Engineer: This site on a Sarcina ferredoxin mixes nonpolar side chains with charged groups and exposed backbone. How can a minibinder cover the greasy parts while giving the polar ones partners?

The target is: MKKKSVAVIRCSGSAAIIQSASEGQSGPDCAAIKTSVKALSPEGIPGACAFGCLGGGSCAAACPLKAITLKEKGPASVDQEKCVGCGKCVKICPQQLISLIPPENTIQPFCSGRAPAKETRESCSSGCIGCGICEKACPAGAIRVEDQHAVIDQERCIACGMCASKCPRGVIHDANGIFSIR

The starting binder, of 91 residues, is: QLSKKEREKEKAIEDIIELLELYREQLPKIKNEEKFNRYIRGFIAALAILAARAKGAENEELLRAAKEYKTNPTEENERRFARVVIRLLSQ

The predicted pose of the binder on its target:
Amino acid sequence: MKKKSVAVIRCSGSAAIIQSASEGQSGPDCAAIKTSVKALSPEGIPGACAFGCLGGGSCAAACPLKAITLKEKGPASVDQEKCVGCGKCVKICPQQLISLIPPENTIQPFCSGRAPAKETRESCSSGCIGCGICEKACPAGAIRVEDQHAVIDQERCIACGMCASKCPRGVIHDANGIFSIR
Amino acid sequence: QLSKKEREKEKAIEDIIELLELYREQLPKIKNEEKFNRYIRGFIAALAILAARAKGAENEELLRAAKEYKTNPTEENERRFARVVIRLLSQ
């Protein structure tokens, strides 16, 4: 029996600046980090992405299968072999970075940023700049740039790899490591 | 100067060439037979869509048939996909 979905965490940036700014927080609680950072810097922290992983590990703590690991200073990532698609992590992320996808759609964009391209270049070397190259390359017409970043319609996607091969910033990549930016 | 339709045809041809090059480069990396077969179906689906686009014959029926073929390659789905491809490319 095939599982119907797996989770993907749509960020490949660093939480180092956010983590430094929130260092007074105890325990892994991304909601508390978000609240603390907003109180300390209501207009955002210069050089930090406002939309990415906060590095708190709330999704990892909520995962009953321990399928989510957190790099030092983020971001979190999902081991799709362990994931069963239960969706607990989707609900817990205050940045709304996590969605459920078909397991066969291993090629995904890893950015949820909503900033203009110039700001994104300044805050994240792995961030999507909304250039639309992937949209124009997609044979299935499955990709659109929405709110400044690429979004894939999972029901139309045929997982062919054209978008990953053309992404100039490496935002789109293959969990199997086959189709990667050069 | 090319018309909009001529530019779309040339783009589809260029995309076919890039798809061929991508798979020529990446297929040798795949050691697992089941995984290899899944990637080959992705190649076939993309090629069919791009070929139909180059003829101006692409439609939603082809896109759905290609997706079902890629995801669930039963004999029924393979036949359905093949019939759509033949019909659209024979126009």

Analyst: We can compare each step with the parent sequence, the best design up to that point. All structures and effects on binding here come from computation rather than measurement. Substitutions and numbered positions always refer to the binder.

Engineer: What about A to I at position 46, in helix 2?

Analyst: The alanine rests against target P139 and C160. With isoleucine, the design is expected to be a much weaker binder, so alanine stays. The new side chain meets target I158 and C160, while binder K11 loses its hydrogen bond to the target K136 backbone. The branched bulk probably shifts a closely seated helix.

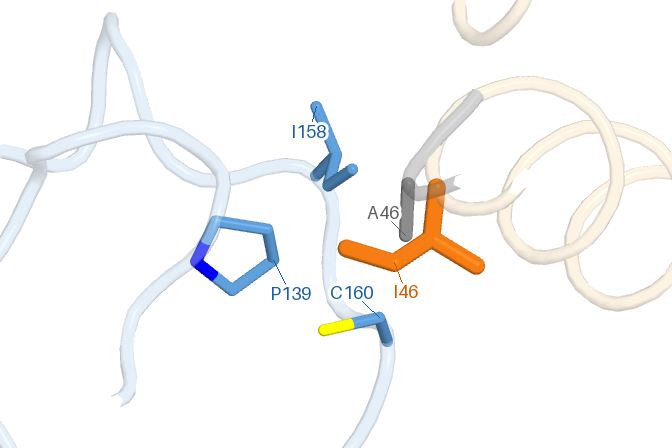
A to I at position 46, with the old side chain gray, the new one orange, and target P139, I158 and C160 blue. These views use one predicted model apiece and draw its polar contacts as dashes; the discussion ignores those that don't recur across predictions.

Engineer: And R to K at position 53, along the same helix?

Analyst: The arginine touches target P139 and hydrogen-bonds to its backbone. The lysine version is expected to be a stronger binder and becomes the parent sequence. It keeps the hydrogen bond, but neither it nor binder A46 now packs against that proline. These contacts do not explain the gain.

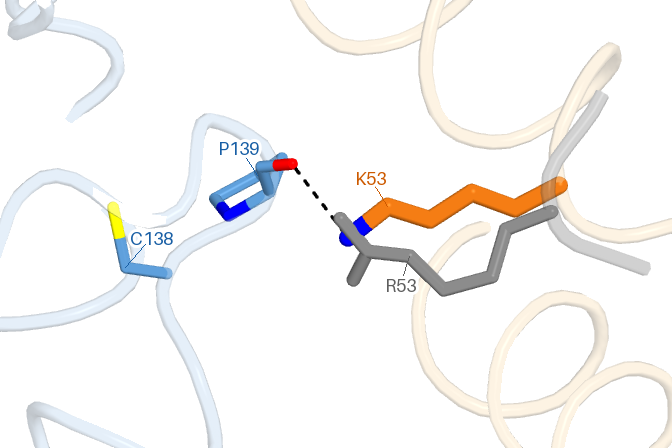
R to K at position 53, beside target C138 and P139.

Engineer: What about A to M at position 45 with L to H at position 50?

Analyst: The alanine contacts target I158, and the leucine target P139. This variant is expected to be a weaker binder and is dropped. Both replacements keep those partners, but binder K11 and K67 lose hydrogen bonds to the target backbone. Methionine's bulk or histidine's polarity could be responsible.

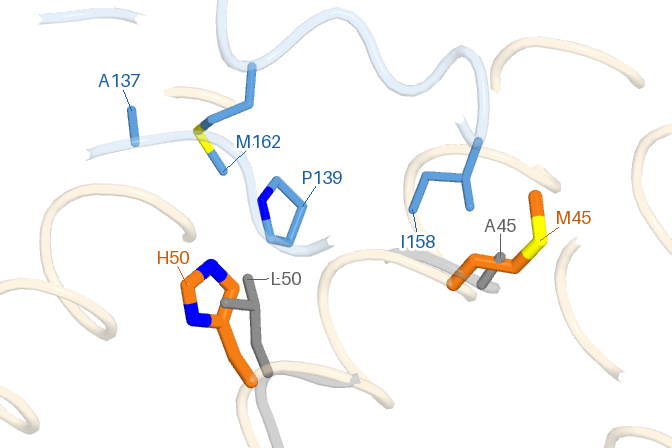
A to M at position 45 and L to H at position 50, with target A137, P139, I158 and M162.

Engineer: How about Q to A at position 26 with T to S at position 71?

Analyst: The glutamine, in helix 1, lies against target I178 and F179; the threonine, in helix 3, meets target E104. The result is expected to be a stronger binder, and both substitutions carry forward. Alanine retains target F179, while serine hydrogen-bonds to target E104 and, through its own backbone, target K2. Binder K29 also bonds to the target I178 backbone. The added bonds may help, but neither substitution can be credited alone.

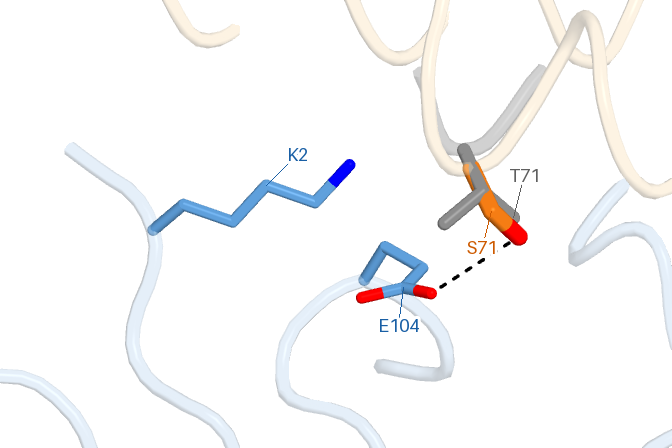
T to S at position 71, with target K2 and E104.

Engineer: And A to G at position 26 with K to F at position 29?

Analyst: The alanine touches target F179, and the lysine lies along target I178, bonding to its backbone. This design is expected to be a much weaker binder, so neither is kept. Both new residues only graze target I178. Glycine may loosen the helix, and phenylalanine's side chain cannot replace the hydrogen bond.

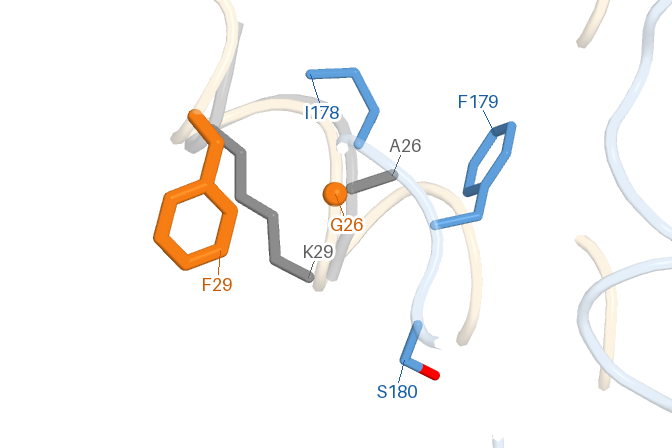
A to G at position 26 and K to F at position 29, near target I178, F179 and S180.

Engineer: What does K to Y at position 70 do?

Analyst: This helix 3 lysine contacts target I158. With tyrosine, the design is expected to be a stronger binder and becomes the parent sequence. The ring lies against target E104, I158 and A159, and the residue hydrogen-bonds to target N105 and the E104 backbone. Binder R38 also engages that glutamate. A ring carrying a hydroxyl plausibly suits this partly nonpolar, partly polar patch.

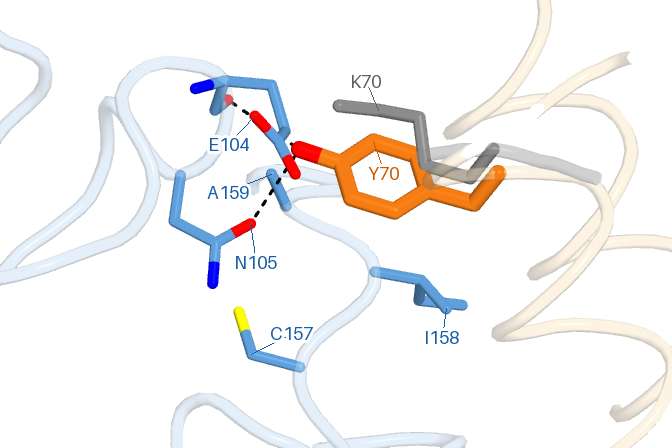
K to Y at position 70, with target E104, N105, I158 and A159.

Engineer: And K to N at position 67, a turn away?

Analyst: The lysine bonds to the backbone of target Q154 and C157 and touches target E155 and R156. The variant is expected to be a comparable binder, and lysine stays. Asparagine bonds to the backbone of target E155 and C157, so a shorter, neutral donor can apparently do similar work.

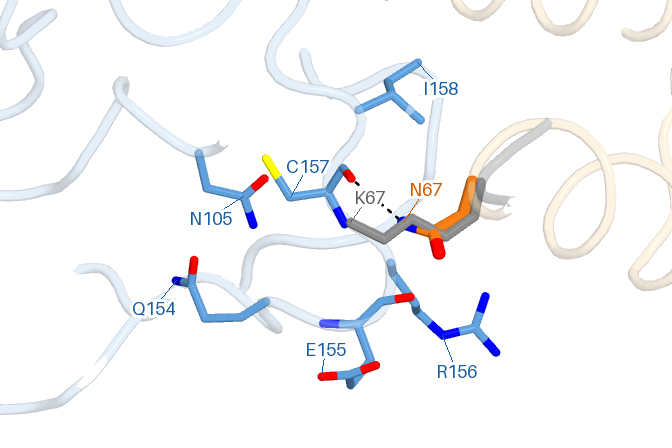
K to N at position 67, beside target Q154, E155, R156 and C157.

Engineer: What about K to L at position 29?

Analyst: In the parent sequence, this lysine now simply rests on target I178. Predicted binding is about the same with leucine, which is not adopted. It hardly reaches that isoleucine, suggesting the contact contributes little.

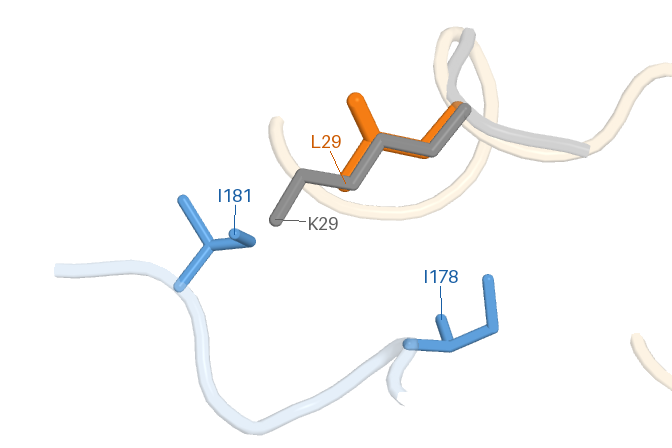
K to L at position 29, near target I178 and I181.

Engineer: And L to K at position 19, in helix 1?

Analyst: The leucine sits against target M162. A weaker binder is expected, so leucine remains. Lysine still touches the methionine and adds a bond to the target C160 backbone, but binder D15 and L22 lose contact with target M162. Partly burying a charge probably costs more than the bond returns.

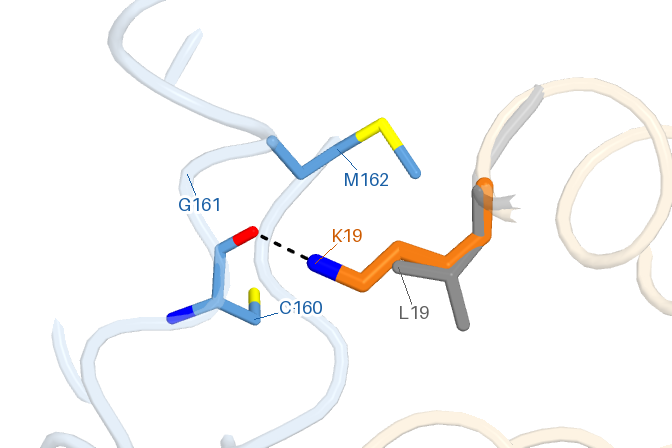
L to K at position 19, with target C160, G161 and M162.

Engineer: How about R to M at position 38 with G to I at position 42?

Analyst: Both are in helix 2. The arginine hydrogen-bonds to target T106 and the backbone of target E104 and A159; the glycine just brushes target I158 and C160. This combination is expected to be a much weaker binder and is discarded. Methionine touches target E104 without those bonds, and isoleucine meets target A159. Lost bonds, crowding or both may be the cause.

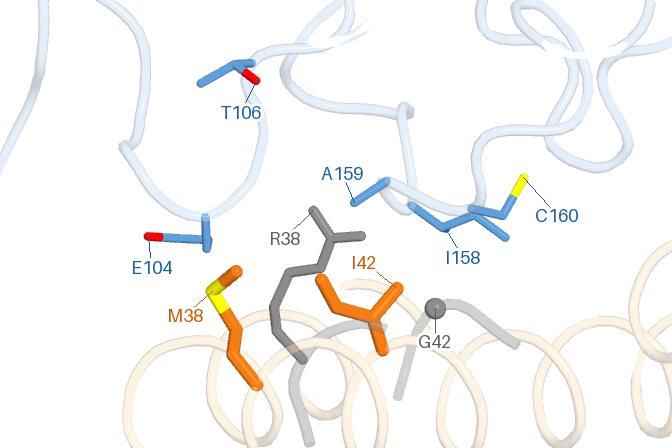
R to M at position 38 and G to I at position 42, with target E104, T106, I158, A159 and C160.

Engineer: What about V to L at position 85?

Analyst: This helix 4 valine has no lasting contact with the target. The variant is expected to be a similar binder, and valine stays. Leucine makes no lasting contact either, which likely explains the result.

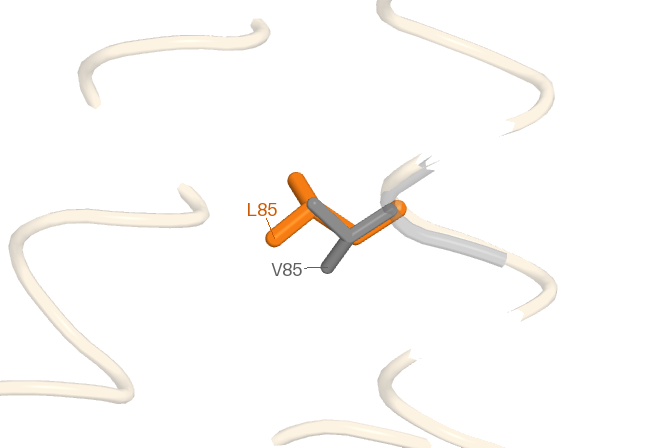
V to L at position 85, with no target residue near enough to draw.

Engineer: And K to M at position 53?

Analyst: The lysine currently touches target P139 and bonds to its backbone. With methionine, the design is expected to be about as strong a binder, leaving the parent sequence unchanged. Methionine only skims the proline, so the hydrogen bond seems dispensable.

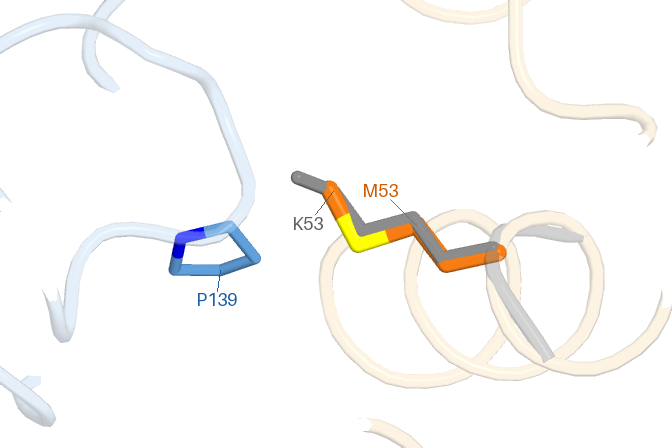
K to M at position 53, beside target P139.

Engineer: What about R to N at position 38 with L to F at position 50?

Analyst: The arginine bonds to target E104, T106 and A159, and the leucine covers target P139. The pair is expected to give a weaker binder and is set aside. Asparagine scarcely reaches target E104. Phenylalanine contacts target P139 and M162, while binder D15 and L22 lose that methionine. Lost arginine bonds are again a plausible cause, though the larger ring could also contribute.

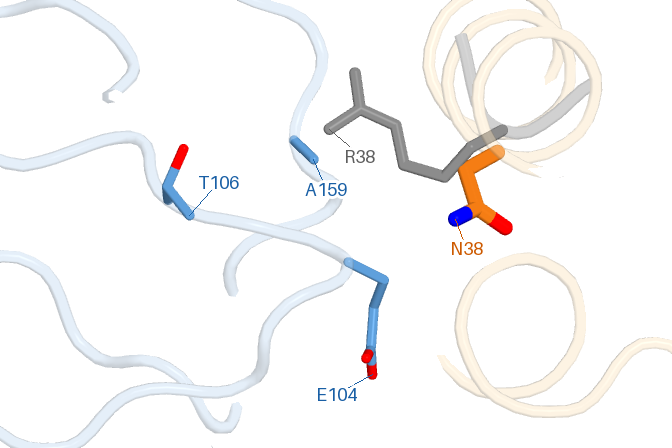
R to N at position 38, with target E104, T106 and A159.

Engineer: And K to R at position 53, restoring the starting residue?

Analyst: The lysine still contacts target P139 and its backbone. The reversion is expected to be an equivalent binder, so lysine is retained. Arginine makes the same contacts, and binder A46 regains the proline. Lysine's earlier advantage may therefore depend on the surrounding sequence.

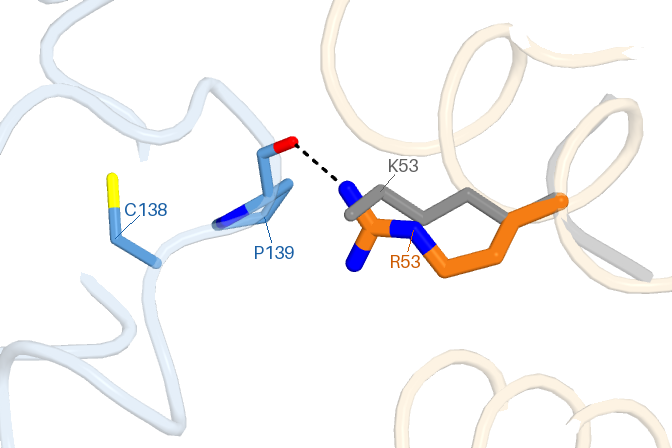
K to R at position 53, beside target C138 and P139.

Engineer: What does Y to R at position 23 do?

Analyst: This helix 1 tyrosine lies against target C160 and F179 and bonds to the cysteine's backbone. The arginine version is expected to be a weaker binder and is not kept. Arginine finds no stable partner on the target, suggesting that a flexible, charged chain cannot replace the ring and its hydroxyl.

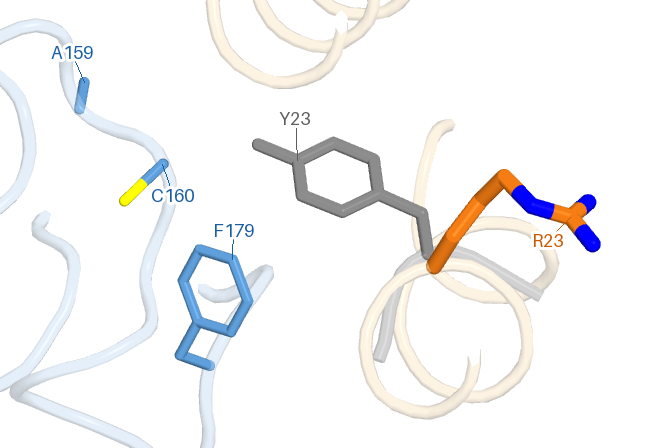
Y to R at position 23, with target A159, C160 and F179.

Engineer: And L to I at position 19?

Analyst: The leucine contacts target M162. A binder of similar strength is expected, and leucine stays. Isoleucine preserves the contact, although binder L22 loses its own with that methionine. Considering the lysine result, nonpolar character seems to matter more here than exact shape.

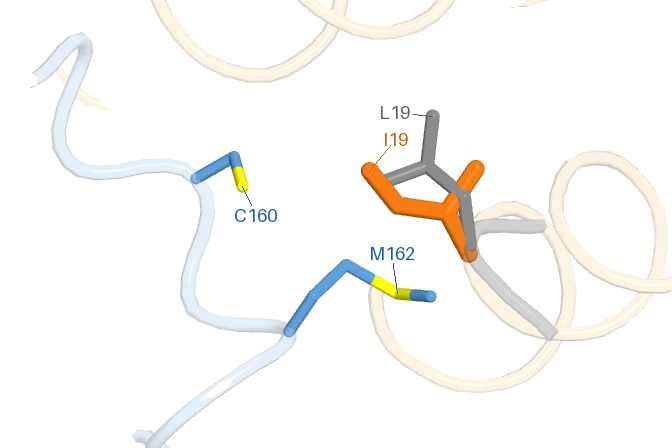
L to I at position 19, with target C160 and M162.

Engineer: Which design is best overall?

Analyst: It combines Q to A at position 26, R to K at position 53, K to Y at position 70 and T to S at position 71. It is expected to be a much stronger binder than the start, and its interface is predicted with confidence.

Its sequence is: QLSKKEREKEKAIEDIIELLELYREALPKIKNEEKFNRYIRGFIAALAILAAKAKGAENEELLRAAKEYYSNPTEENERRFARVVIRLLSQ

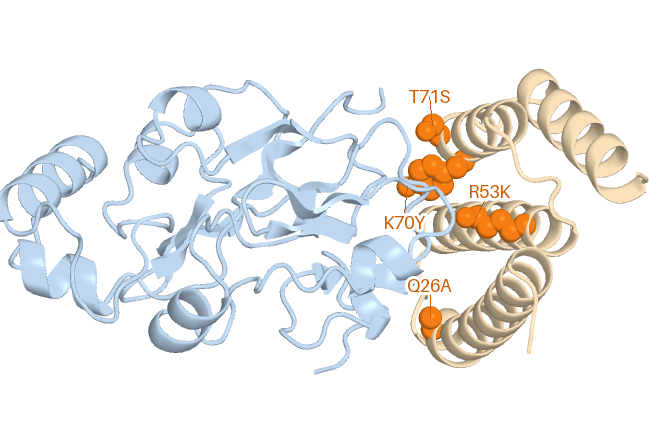
The final complex, with the target pale blue, the binder pale orange, and side chains that differ from the start as orange spheres.

Engineer: So what does this target want from a binder?

Analyst: The predictions favor nonpolar cover for target M162 and F179, supplied by leucine or isoleucine at position 19 alongside binder L22. They favor tyrosines at positions 23 and 70, which combine packing with hydrogen bonds to the target backbone. Binder Y39, never varied, similarly links target D174 and N176 with target I178 and F179. Arginine at position 38 looks useful, as do alanine at 26 and serine at 71, but that evidence comes from paired substitutions, and the serine has no steady target contact in the final model. Positions 29, 53, 67 and 85 tolerate the single substitutions tried.

Where helix 2 approaches target I158 and C160, the predictions favor small residues, most clearly alanine at position 46 and, less certainly, glycine at 42 and alanine at 45. They argue against adding bulk there, or placing a positive charge at position 19 or 23.